Mutations in a minibinder against the flagellar assembly factor FliW

The binder covers a loop-rich surface of FliW from Clostridium acetobutylicum, where hydrophobic side chains lie between polar loops with exposed backbone groups. The 70-residue starting design lays its third helix across this surface, and its first two helices touch the edges.

Target sequence: MKLETQYHGIIEYNENNIINLVKGMSGFENLKKFILVGIENNEVFSLFHSMEDKETAFIVSSPFYVKADYEVNLSEELVKELKIDSEKDVLIINTVNLSKDIKKMTTNLGAPIIININKHLGKQIIISDDEKMIKYPMIHS

Starting design: PKEIYEKLEKMLEEEEKKNHDSPAEFFEDIKKQLEKFAEENKDNEDVKKAVRLFISWIVILLIFNKFIFN

Modelled complex:
Amino acid sequence: MKLETQYHGIIEYNENNIINLVKGMSGFENLKKFILVGIENNEVFSLFHSMEDKETAFIVSSPFYVKADYEVNLSEELVKELKIDSEKDVLIINTVNLSKDIKKMTTNLGAPIIININKHLGKQIIISDDEKMIKYPMIHS
Amino acid sequence: PKEIYEKLEKMLEEEEKKNHDSPAEFFEDIKKQLEKFAEENKDNEDVKKAVRLFISWIVILLIFNKFIFN
């Protein structure tokens, strides 16, 4: 299957790449169908692209890359909404704020996207409004 | 960690000074240098992590630069 995009060319995907958000991303609530695809030569970042708007995409990464002890408590309501049966269903990704200065790159650990990879369901949730979590540095020292 | 990223940034700066026929050639050349540095420091997890992030970041910059200029 192919997705035509404004800024990333034509992206090939299959059924396993499709994520249906039960509630759209903050600021993009009307966009509910996305693809999650890898980027060539890129072990850290992935592309989370709308299937409904050619211009809307997010660069995402694993929160565990920057914070190995990252935790998200999944409420019973969320587990039910996403039809989660096991820990193995769960993928967590976070949006990245890119910068031409690598030291200024941040990731939003305050608003993870929780994904059931087997049911193709996802939801962005808010777990912190702390600026240190919302703009979490990709590089720690 | 800070020292590692300073070294990687210097390697990138030196590579940027060279003439390349294409962005793909530039990327392959800097990637080879970064992977060699990681191999020389394969027992250092901070180096491995830093090199992975640095390569990934360069890829994104190259993608964004092409879209911005085109």

All structures and outcomes here are computed, with each mutant judged by a score of its predicted interface and not by experiment. Every mutant is made from the running best and compared with it. Mutations are always in the binder, and three-letter names denote target residues unless marked as the binder's.

1. The first mutant changes lysine 2, isoleucine 60 and lysine 66 to leucine. The first grazes Ser141, the second rests on Phe45 and Leu98, and the third has no stable contact. The mutant is superior by the score and becomes the running best. Binder Leu2 meets Ser141, binder Leu60 adds Ile59, and binder Leu66 reaches Leu98 and Lys100. Broader hydrophobic contact probably helps, though no single mutation can be credited.

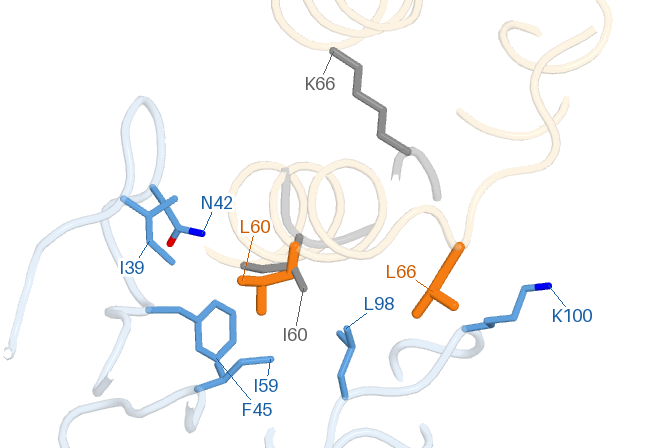
Isoleucine 60 and lysine 66 to leucine near Phe45, Ile59, Leu98 and Lys100, with old side chains gray, new ones orange and target residues blue. Dashes in these pictures mark polar contacts in a single prediction; the description keeps to bonds found in a majority of the models.

2. Tryptophan 57 to tyrosine accompanies two reversions beside Leu98, leucine 60 to isoleucine and leucine 66 to lysine. The tryptophan, on helix 3, hydrogen-bonds to the Ser99 backbone and lies against Lys100, Asp101, Ile102 and Met105. The set is predicted to be severely damaging. Tyrosine makes backbone hydrogen bonds but covers less of this loop, and binder Lys66 brings like charge near Lys100. Either could contribute.

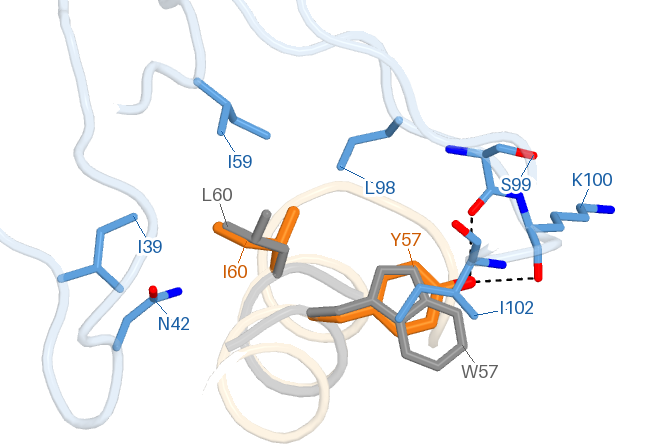
Tryptophan 57 to tyrosine and leucine 60 to isoleucine, near Leu98, Ser99 and Ile102.

3. Isoleucine 63 to methionine alters a helix 3 contact with His8, while asparagine 65 to glycine alters a loop residue with no steady partner. Slightly superior by the score, this mutant is carried forward. Methionine keeps His8 and adds Ile39, suggesting that a longer, flexible side chain suits this edge, although the glycine may also matter.

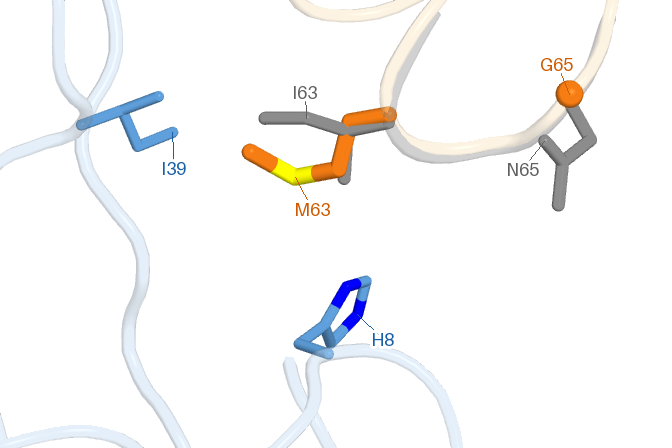
Isoleucine 63 to methionine and asparagine 65 to glycine, with His8 and Ile39.

4. Lysine 36 to glutamate and phenylalanine 37 to tyrosine, on helix 2, join phenylalanine 69 to leucine in the tail. None of these residues steadily touches FliW. The mutations are predicted to be tolerated, without gain, and are not kept. Their side chains also stay off the target, which probably explains the indifference.

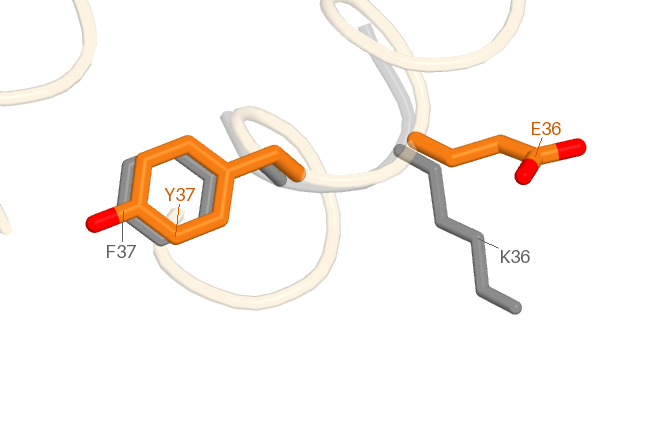
Lysine 36 to glutamate and phenylalanine 37 to tyrosine, with no target residue close enough to draw.

5. This mutant combines glutamate 6 to aspartate, arginine 52 to lysine and valine 59 to alanine. The glutamate has no stable partner, the arginine forms a salt bridge with Glu43, and the valine leans on Asn41. It is inferior by the score. Lysine preserves the bridge and aspartate adds one to Lys103, but alanine hardly reaches Asn41, and binder Ser56 loses its bond to the Val44 backbone. A looser fit along this loop is a plausible cause.

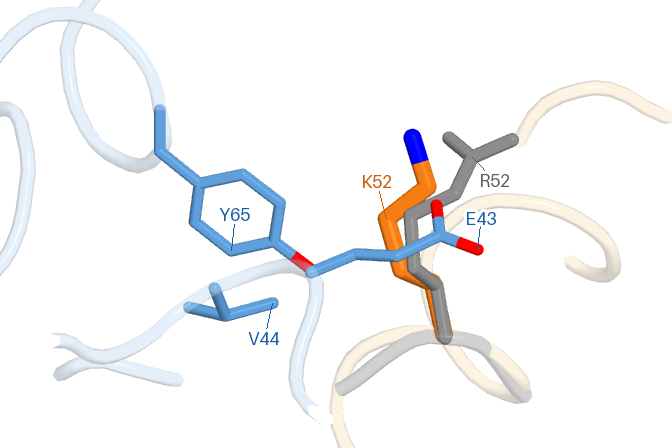
Arginine 52 to lysine, beside Glu43, Val44 and Tyr65.

6. Glutamate 16 to methionine on helix 1 and isoleucine 68 to lysine in the tail replace residues without lasting target contacts. The score is essentially unchanged, so the running best stands. Methionine remains off the interface, and binder Lys68 approaches Lys100, a repulsion that an exposed tail can perhaps accommodate.

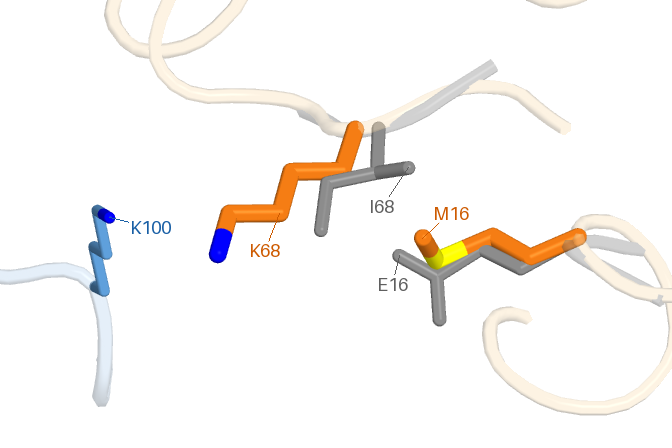
Isoleucine 68 to lysine and glutamate 16 to methionine, with Lys100.

7. Helix 3 receives arginine 52 to asparagine, leucine 53 to tryptophan and serine 56 to tyrosine. The arginine pairs with Glu43, and the leucine sits among Val44, Phe45, Tyr65, Ile102 and Met138. The serine hydrogen-bonds to Asn42 and the backbone of Glu43 and Val44. Together the mutations are predicted to be damaging. The salt bridge and the serine's side-chain bonds vanish, and binder Lys49 leaves Tyr65. The large rings may fit poorly where smaller residues nestled.

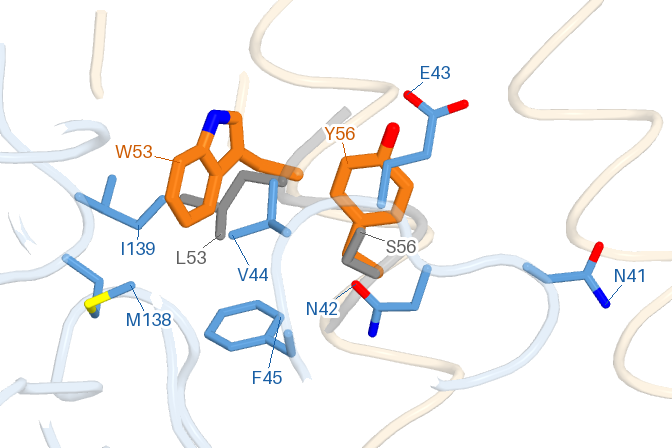
Leucine 53 to tryptophan and serine 56 to tyrosine, near Asn42, Phe45 and Met138.

8. Proline 1 to methionine and tyrosine 5 to phenylalanine come with tryptophan 57 to phenylalanine and leucine 60 to isoleucine. The proline touches Ser141, the tyrosine Ile102 and Ile139, the tryptophan the Ser99 loop, and the leucine Phe45, Ile59 and Leu98. By the score, the result is far inferior. Positions 5 and 60 keep their partners. Binder Phe57 still lies against the loop but cannot hydrogen-bond to Ser99, a likely part of the loss.

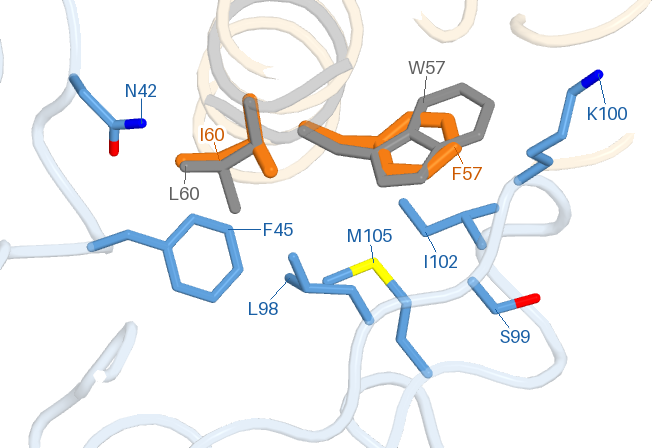
Tryptophan 57 to phenylalanine and leucine 60 to isoleucine, near Phe45, Ser99 and Met105.

9. Glutamate 9 to glutamine replaces a helix 1 residue bridged to Lys103 and close to Asp101, and serine 56 to arginine replaces the hydrogen-bonding partner of the Asn42 loop. The pair is predicted to be highly damaging. Glutamine forfeits the bridge. Arginine gains one to Glu43 but drops the bonds to the Glu43 and Val44 backbone, suggesting that charge pairing does not make up for a close fit.

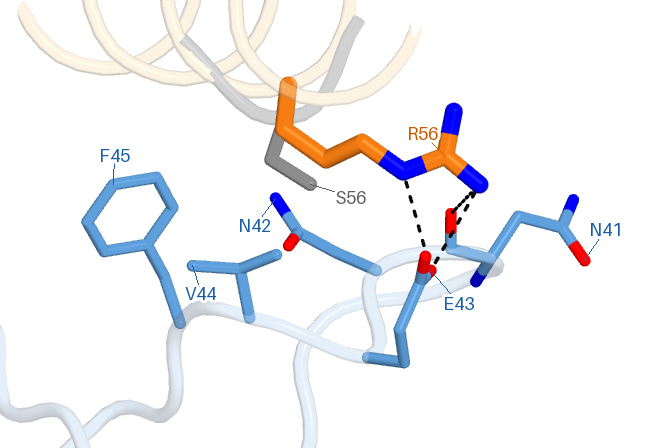
Serine 56 to arginine, beside Asn41, Asn42, Glu43 and Val44.

10. Leucine 60 and phenylalanine 64 both change to serine. Each contacts Ile59 and Leu98, with the leucine also on Phe45 and the phenylalanine on His8. The mutations are predicted to be tolerated, leaving the running best in place. Binder Ser64 scarcely reaches the target, while binder Ser60 keeps Leu98 and hydrogen-bonds to Asn42. That bond may compensate, but the contacts do not fully explain why so much packing is dispensable.

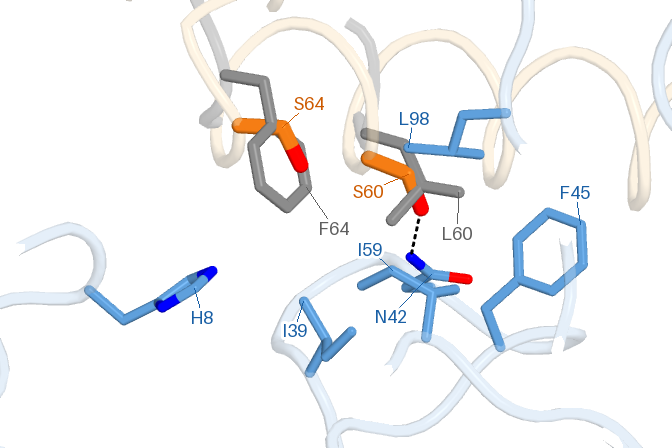
Leucine 60 and phenylalanine 64 to serine, near Asn42, Ile59 and Leu98.

11. Proline 1 to glutamine and leucine 2 to isoleucine, both beside the target's C-terminus, accompany serine 56 to asparagine against the Asn42 loop. This mutant is inferior by the score. The binder's N-terminus gains contacts, including a backbone bond to His140. Asparagine keeps the bonds to the target backbone but lacks serine's side-chain bond to Asn42, and binder Lys49 leaves Tyr65. Even modest extra bulk may shift the helix.

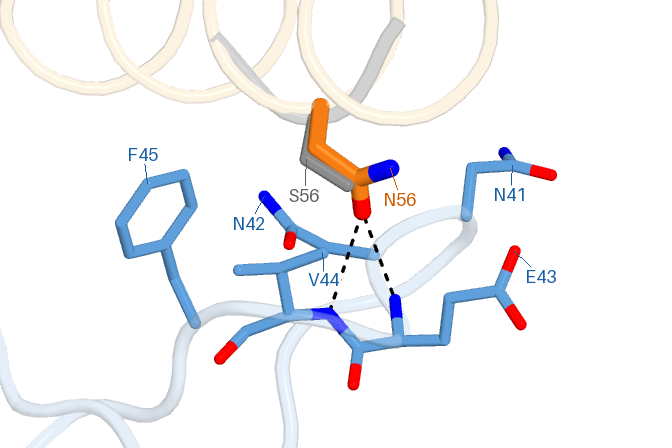
Serine 56 to asparagine, beside Asn42, Glu43, Val44 and Phe45.

12. The mutations are leucine 2 to lysine, asparagine 44 to aspartate, tryptophan 57 to phenylalanine and methionine 63 to glycine. The first two positions have little or no target contact, the tryptophan bonds to Ser99, and the methionine touches His8 and Ile39. Heavy damage is predicted. Phenylalanine retains only Ile102 and Met105, and glycine holds no contact, so losses at both helix 3 sites probably contribute.

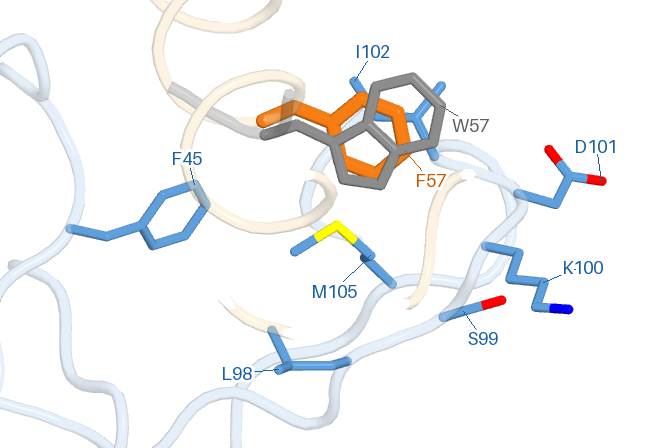
Tryptophan 57 to phenylalanine, among Ser99, Lys100, Ile102 and Met105.

13. Proline 1 and leucine 2, near Ser141 and Ile139, change to tyrosine, alongside arginine 52 to histidine and phenylalanine 54 to leucine. The arginine bridges to Glu43, and the phenylalanine covers Ile102. The mutant is far inferior by the score. Both tyrosines settle on the target's C-terminus, but histidine offers Glu43 only a hydrogen bond, and binder positions 53 and 54 largely release Ile102. These central losses appear to outweigh the peripheral gains.

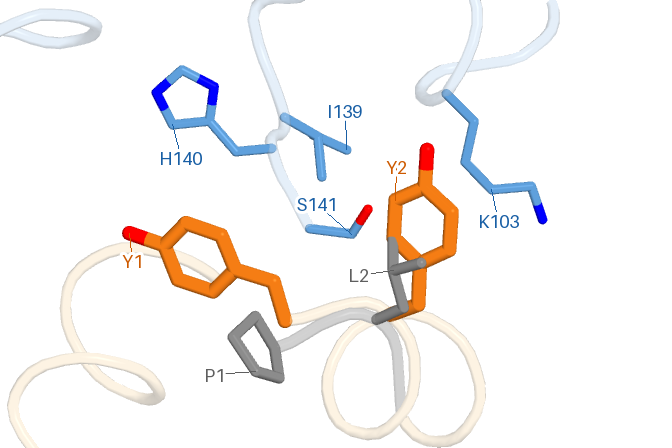
Proline 1 and leucine 2 to tyrosine, near Lys103, Ile139, His140 and Ser141.

14. Lysine 31 to leucine on helix 2 joins tryptophan 57 to phenylalanine, leucine 60 to methionine and leucine 61 to serine. The lysine hydrogen-bonds to Asn41, the tryptophan to Ser99, and both leucines touch Leu98. The combination is predicted to be strongly damaging. Methionine adds Ile39, but serine only brushes Leu98 and both hydrogen bonds disappear. The missing Ser99 bond is again a suspect.

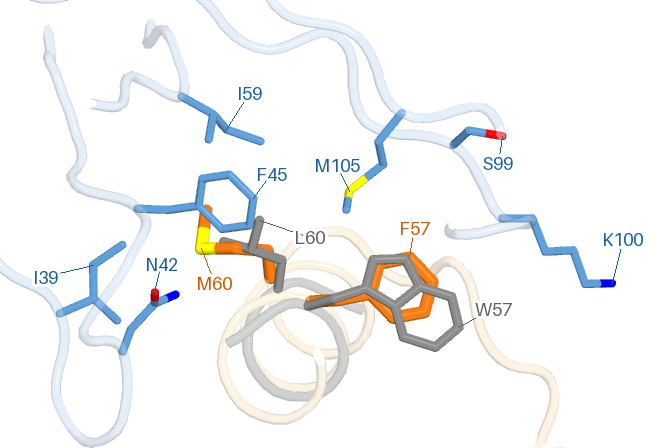
Tryptophan 57 to phenylalanine and leucine 60 to methionine, near Ile39, Phe45 and Ser99.

15. Glutamate 16 to lysine, asparagine 19 to threonine and phenylalanine 37 to tyrosine all fall outside the interface, while arginine 52 to lysine changes the partner of Glu43. The mutant is about level by the score and is not retained. Lysine maintains the salt bridge and adds Val44, so either positive residue seems to serve.

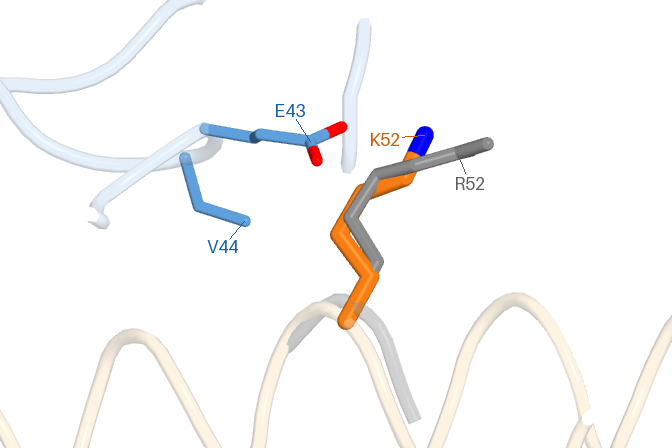
Arginine 52 to lysine, beside Glu43 and Val44.

16. Helix 3 takes phenylalanine 54 to leucine, leucine 60 to tryptophan and leucine 61 to phenylalanine. Position 54 contacts Ile102, both leucines contact Leu98, and position 60 also meets Phe45 and Ile59. The outcome is far inferior by the score. Binder Trp60 reaches His8 and Ile39 but leaves Phase45, and binder Tyr5 and Leu53 lose Ile102. The added bulk may change how the helix sits.

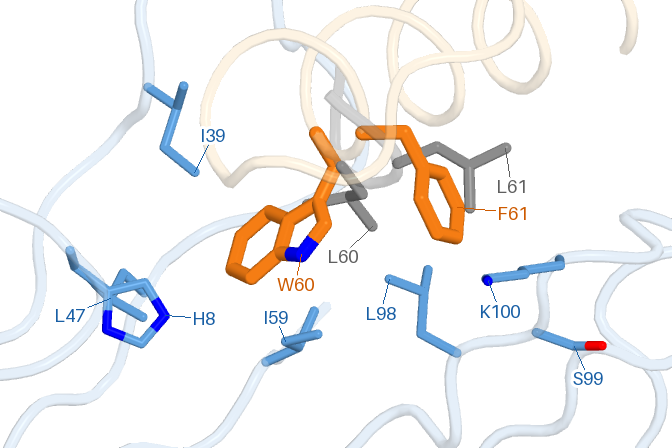
Leucine 60 to tryptophan and leucine 61 to phenylalanine, near His8, Ile39, Leu98 and Lys100.

17. Proline 1 to serine, lysine 10 to arginine and arginine 52 to lysine affect, respectively, a contact with Ser141, a free position on helix 1 and the Glu43 bridge. They are predicted to be tolerated, and the running best is unchanged. Serine loses the terminal contact, while binder Lys52 again pairs with Glu43, probably preserving what matters there.

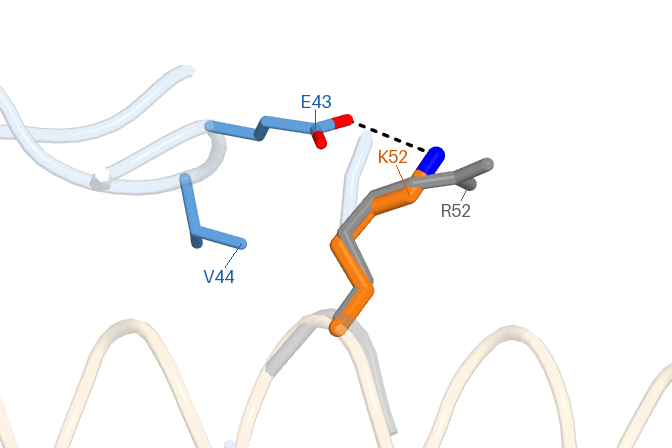
Arginine 52 to lysine, with Glu43 and Val44.

18. Proline 1 and lysine 31 change to histidine, together with tryptophan 57 to asparagine and phenylalanine 64 to isoleucine. The old residues touch Ser141, Asn41, the Ser99 loop and the patch around Ile59, respectively. The mutant is predicted to be severely damaged. Its placement on FliW is too uncertain for contacts to be read. Losing the tryptophan ring is a plausible cause, but is not isolated.

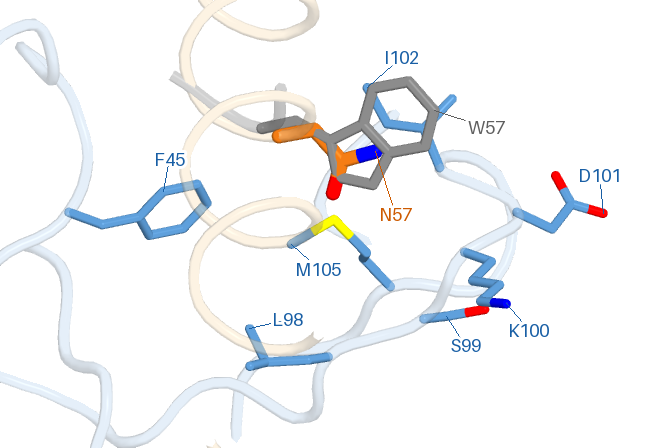
Tryptophan 57 to asparagine, with Ser99, Lys100, Ile102 and Met105.

19. Aspartate 21 and alanine 24 change to lysine, alongside lysine 49 to glutamate and phenylalanine 67 to leucine. In the running best only position 49 of these steadily engages FliW, through packing and hydrogen bonds with Tyr65. The set is predicted to be slightly advantageous and is kept. Glutamate only skims Tyr65 and the others make no stable contact, so the interface does not explain the gain.

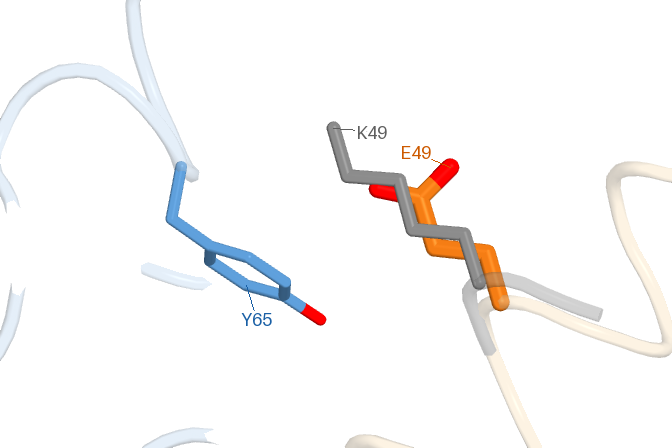
Lysine 49 to glutamate, beside Tyr65.

The best design overall is mutant 19, which also carries the mutations of mutants 1 and 3. It is far superior to the start by the score, and its interface is predicted with confidence.

Final design: PLEIYEKLEKMLEEEEKKNHKSPKEFFEDIKKQLEKFAEENKDNEDVKEAVRLFISWIVLLLMFGLLIFN

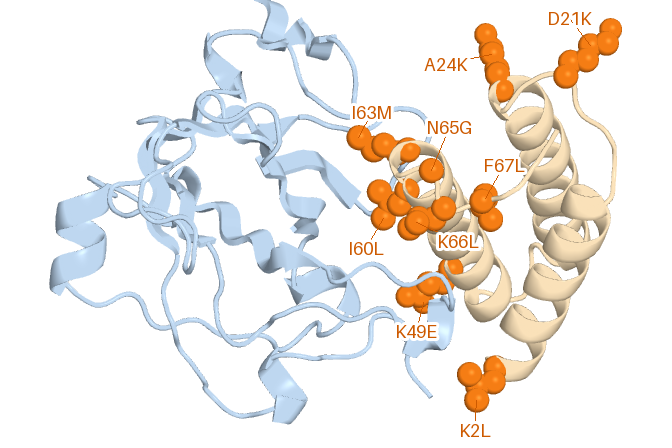
The final complex, with FliW pale blue, the binder pale orange and side chains that differ from the start as orange spheres.

The predictions favor a binder anchored by its third helix, with serine at position 56 bonding to the Asn42 loop and tryptophan at 57 bonding to the Ser99 backbone while covering Ile102 and Met105. Every mutant replacing either is inferior, although each carries other mutations too. Position 52 suits arginine or lysine opposite Glu43. Leucine at 53 against Phe45 and Tyr65, phenylalanine at 54 against Ile102 and valine at 59 against Asn41 appear worth keeping.

Further along, the predictions favor leucine at 60 and 66 near Leu98 and methionine at 63 near Ile39, though serines at 60 and 64 together are tolerated. They argue against enlarging position 56, putting smaller residues at 57, crowding 60 and 61 with aromatic rings, or trading central contacts for new ones at the binder's N-terminus.